Engineer: The target is the Co2+/Mg2+ efflux protein ApaG from Deinococcus: MPRPAPPYQSAALPVRVTVHAQAHHLPQYSRPEGQCFAYVVRLENEDDQTWRLISRYWLITDSKGRCTEVEGEGVVGQQPLLAAGAVFVYDSFVTVPDAPARMAGHYIMENAWGERCQVEISAFRLVVDERLLN
The starting binder is an antibody Fv: VH: QVQLVQSGAEVKKPGASVKVSCKASGYYFTNGLMNWMRQAPGQGLEWMGWINTDVGVPTYADKFQGRVTFTLDTSISTAYMELSRLRSDDTAVYYCARNGEIKPSSGYFSIWGQGTLVTVSS VL: DVVMTQSPLSLPVTLGQPASISCRSSQSVRFYRGIDRLHWYLQKPGQSPQLLIYEVSNRASGVPDRFSGSGSGTDFTLKISRVEAEDVGVYYCMQSTYLPFTFGQGTKLEIK
How does it sit?

Analyst: Every structure and binding effect here is computed, not measured. Numbering runs sequentially along each chain; binder residues are marked VH or VL, and unmarked residues are the target's. VL F31, VL L99, VL F101 and VH W50 surround Y29. VH L33, VH W50 and VH S105 lie against F93, while VH D54 forms a salt bridge with R56. This design is our template until a candidate improves on it.

Engineer: What does VH Y28T do? The tyrosine only grazes Q78.

Analyst: Predicted affinity is about the same, so the template stays. Threonine finds no steady partner, while VH I102 meets V76 and VH P104 meets F93. In this pose, the ring seems to contribute little.

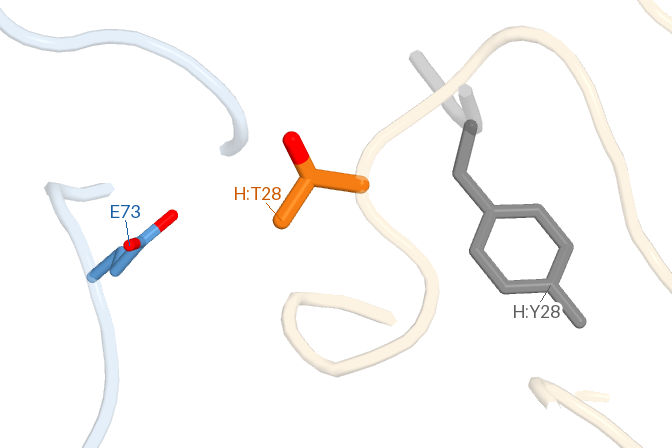
VH Y28T near E73, with the old binder overlaid on the new pose, the old side chain gray, the new one orange and target residues blue. Here and below, any dashes link polar atoms that lie close in one sampled model; the discussion ignores those that don't recur across predictions.

Engineer: And VL L99G, where the leucine rests against Y29?

Analyst: That candidate is predicted to bind worse and is dropped. It has no reliable pose to interpret, but removing the leucine plausibly takes away part of the hydrophobic wall around Y29.

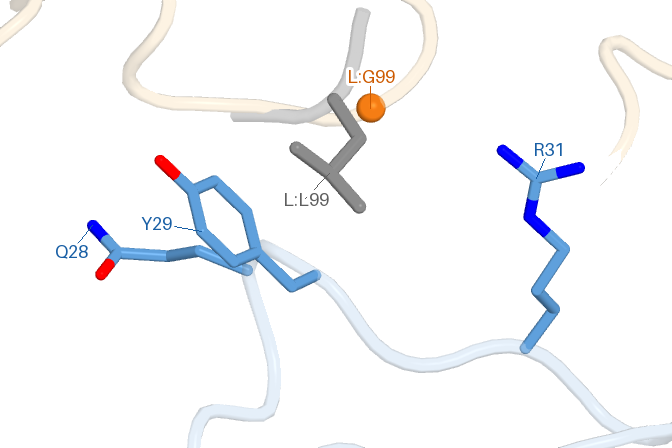
VL L99G with target Q28, Y29 and R31.

Engineer: VH T30 brushes Y90 and D91. What about VH T30E?

Analyst: There is no clear predicted change, and we keep threonine. The pose shifts, leaving glutamate just within reach of E71. Contacts appear elsewhere, including a hydrogen bond from VL Y32 to D91, without an evident net benefit.

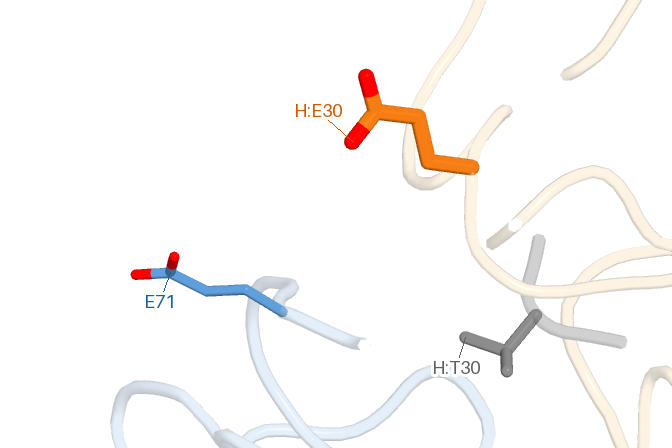
VH T30E near target E71, with the old binder overlaid on the new pose.

Engineer: How does VL T97I fare? The threonine lightly touches Q28 and Y29.

Analyst: It is a predicted loss, so the template stands. The pose is too uncertain for contacts to explain it. A larger, nonpolar side chain may disturb the loop that holds those target residues.

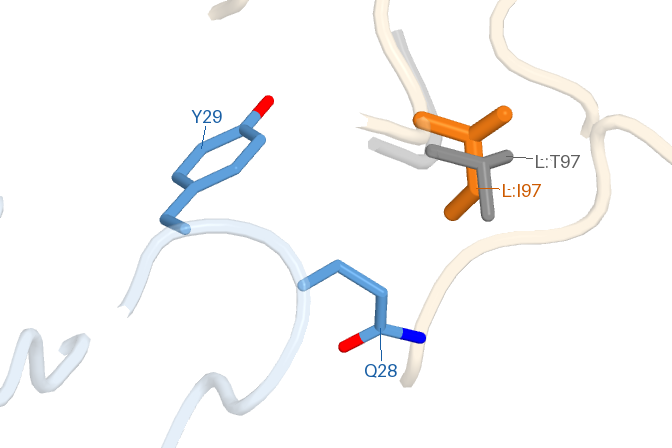
VL T97I beside target Q28 and Y29.

Engineer: VH D54 pairs with R56 and hydrogen-bonds to Y39, W58 and Y90. What happens with VH D54L?

Analyst: Predicted affinity holds roughly level, and the mutation is not kept. Those polar contacts vanish, but in a shifted pose leucine lies against V70 and VH Y28 engages Q78 and Q79. The new contacts may offset the old.

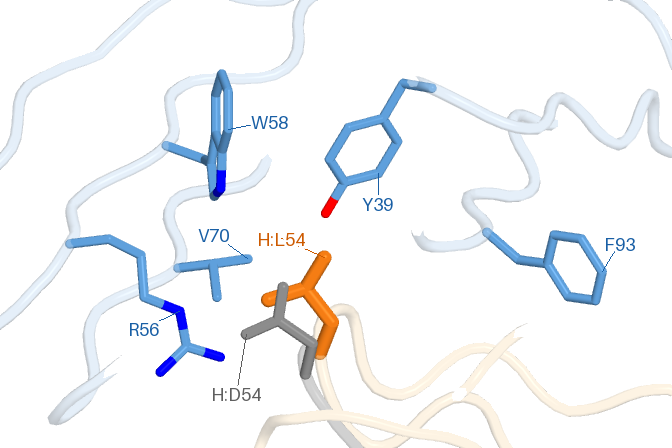
VH D54L among target Y39, R56, W58, V70 and F93, with the old binder overlaid on the new pose.

Engineer: What about VH N31G? The asparagine skims V76 and D91.

Analyst: This candidate is predicted to bind better and becomes the template. Glycine itself hardly reaches R56, but the pose shifts: VH D54 settles against V70, VH V55 against T68 and VH P104 against V76, while VL Y98 loses its hydrogen bond to Q28. Glycine's small size or backbone freedom probably lets the loops reseat.

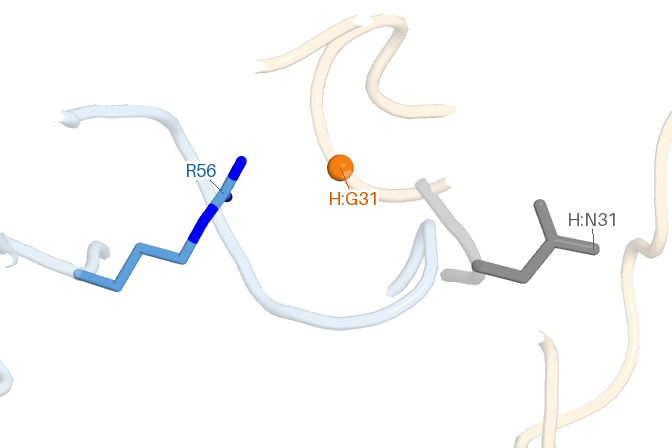
VH N31G near target R56, with the old binder overlaid on the new pose.

Engineer: VH S105 now hydrogen-bonds to D91 and sits against D91 and F93. What does VH S105V give?

Analyst: Predicted affinity is lower, so serine stays. Valine touches both residues but cannot make the side-chain hydrogen bond, and the contacts of VH D54 with V70 and VH V55 with T68 disappear. Its branched bulk may unsettle the fit.

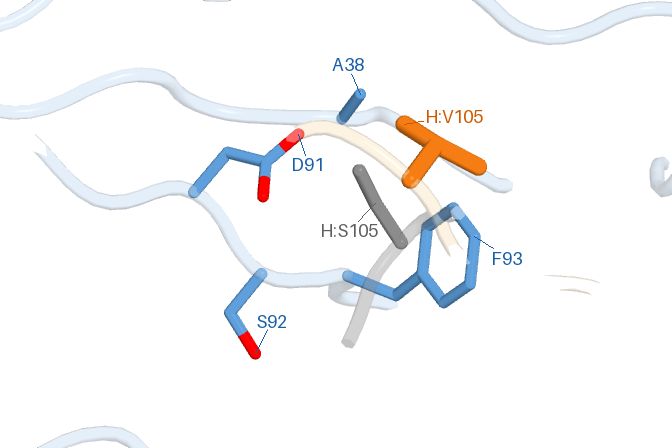
VH S105V with target A38, D91, S92 and F93.

Engineer: And VH P104K, replacing the proline that leans on V76?

Analyst: By the model, it is about as likely to bind, and the template is unchanged. Lysine only grazes D91, while neighbouring VH K103 gains contact with F88. That looks like an even trade.

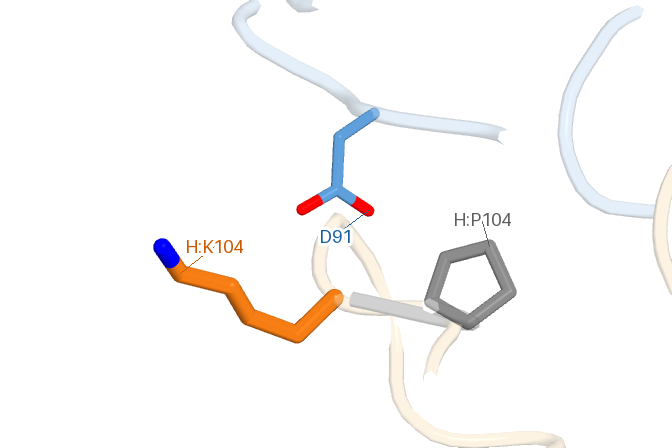
VH P104K near target D91, with the old binder overlaid on the new pose.

Engineer: What about VH S105G, at the serine touching D91 and F93?

Analyst: The prediction is essentially unchanged, so we retain serine. Glycine keeps only a faint contact with D91. The serine's hydrogen bond therefore seems dispensable here, which points to bulk as valine's problem.

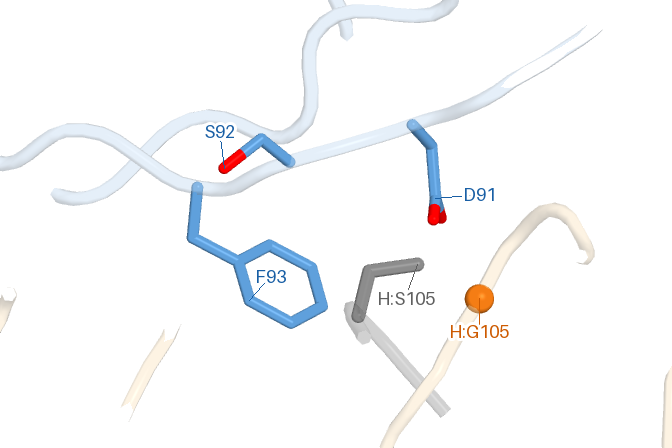
VH S105G with target D91, S92 and F93.

Engineer: VH G31 lies just within reach of R56. How does VH G31D do?

Analyst: It is less likely to bind, by the model, and glycine remains. Aspartate hydrogen-bonds to the backbone of G77, but VH V55 loses T68. Both aspartate and asparagine trail glycine, suggesting that room or flexibility matters more here than a polar contact.

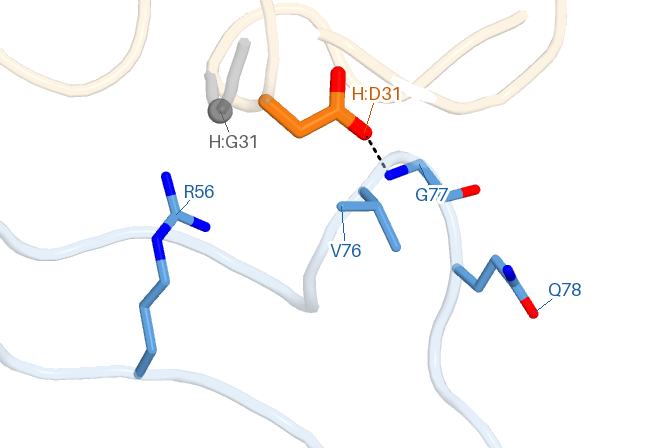
VH G31D with target R56, V76, G77 and Q78.

Engineer: What does VH P104A do to the proline site against V76?

Analyst: It brings a predicted gain and joins VH N31G in the template. The backbones of VH A104 and VH I102 now hydrogen-bond to that of D91. VH Y27 and VH Y28 also engage G77, though VL Y32 leaves A38. Replacing proline frees a backbone NH, but so does lysine, so alanine's small size probably matters too.

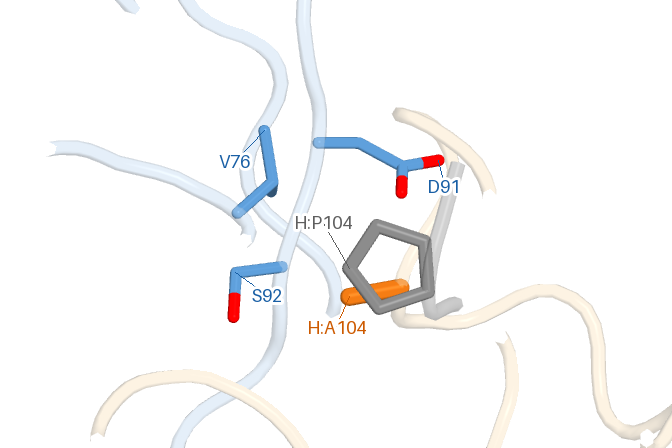
VH P104A with target V76, D91 and S92.

Engineer: VH S105 now bonds to D91 through both backbone and side chain, and touches F93. What about VH S105Y?

Analyst: The predicted loss is large, and the candidate is dropped. Tyrosine lies against A38, S92 and F93, but the backbone bonds from VH I102 to D91 and VH Y28 to G77 are lost. The ring probably props the surfaces apart, consistent with glycine being tolerated and valine disfavored.

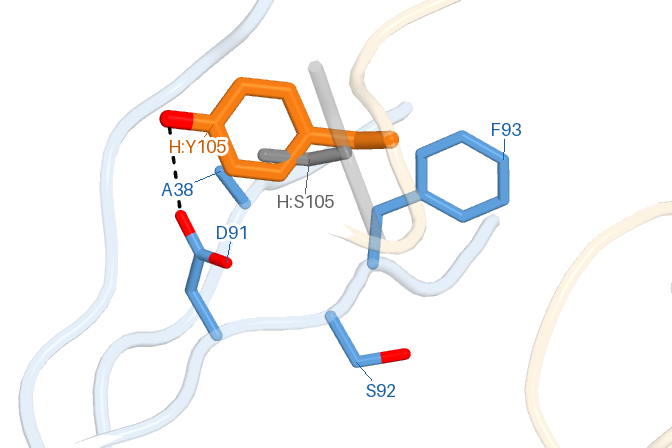
VH S105Y with target A38, D91, S92 and F93.

Engineer: And VH V55Q? The valine now only brushes T68 and V70.

Analyst: Predicted affinity is higher, making this the template. Glutamine rests against V94 and hydrogen-bonds to the backbone of T95. Its longer, amide-tipped side chain seems to reach a polar partner that valine cannot use.

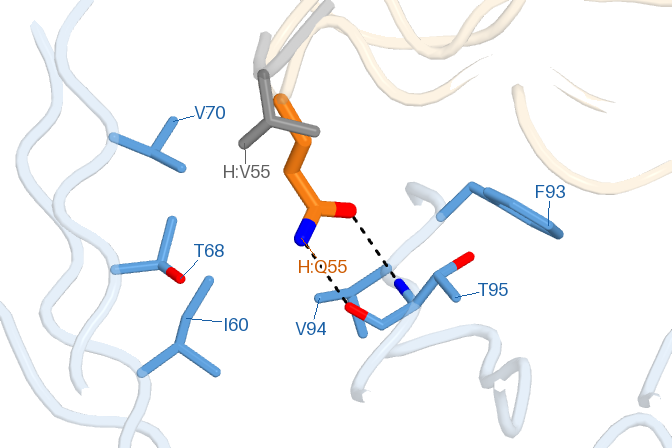
VH V55Q among target I60, T68, V70, F93, V94 and T95.

Engineer: VH Y28 now lies across E73, G77, Q78 and Q79, hydrogen-bonding to G77 and Q79. What does VH Y28R do?

Analyst: It is predicted to bind far worse, so tyrosine stays. Arginine keeps those hydrogen bonds and adds a salt bridge to E73, but loses Q78, and VH S105 loses contact with A38. The contacts do not fully explain so large a drop. The flat ring may suit this surface now that the loop has reseated; the neutral threonine result belongs to the earlier pose.

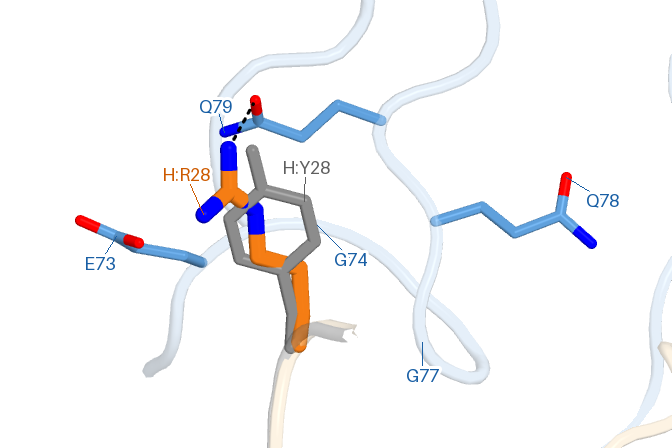
VH Y28R with target E73, G74, G77, Q78 and Q79.

Engineer: Which design comes out best overall?

Analyst: VH N31G/V55Q/P104A, which is predicted to bind far better than the start and has a confidently modelled interface. Its sequence is: VH: QVQLVQSGAEVKKPGASVKVSCKASGYYFTGGLMNWMRQAPGQGLEWMGWINTDQGVPTYADKFQGRVTFTLDTSISTAYMELSRLRSDDTAVYYCARNGEIKASSGYFSIWGQGTLVTVSS VL: DVVMTQSPLSLPVTLGQPASISCRSSQSVRFYRGIDRLHWYLQKPGQSPQLLIYEVSNRASGVPDRFSGSGSGTDFTLKISRVEAEDVGVYYCMQSTYLPFTFGQGTKLEIK

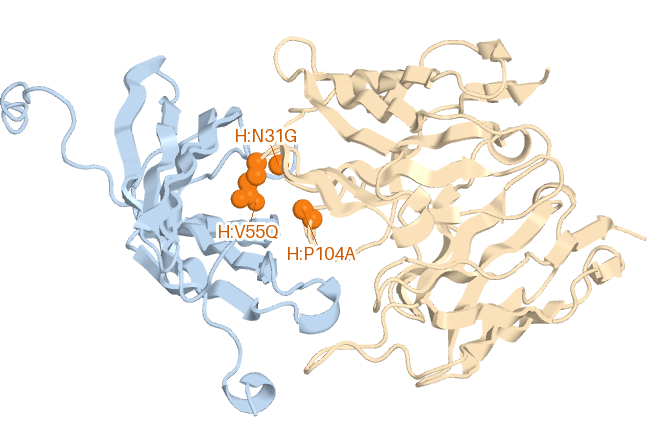
The final complex, with the target pale blue, the binder pale orange and side chains that differ from the start as orange spheres.

Engineer: So what does this target want from a binder?

Analyst: The predictions favor aromatic and hydrophobic side chains around Y29 and F93, supplied by VL F31, VL L99, VL F101, VH L33 and VH W50. They favor small residues where loops approach closely: glycine at VH 31, alanine at VH 104 and serine at VH 105, with the CDR-H3 backbone bonding to D91. Glutamine at VH 55 reaches the T95 backbone, and tyrosine at VH 28 covers the patch around G77.

They disfavor bulk at VH 105, aspartate at VH 31, arginine at VH 28, isoleucine at VL 97 and glycine at VL 99. Overall, close backbone fit appears to count for more in predicted affinity than an added side-chain hydrogen bond or salt bridge alone.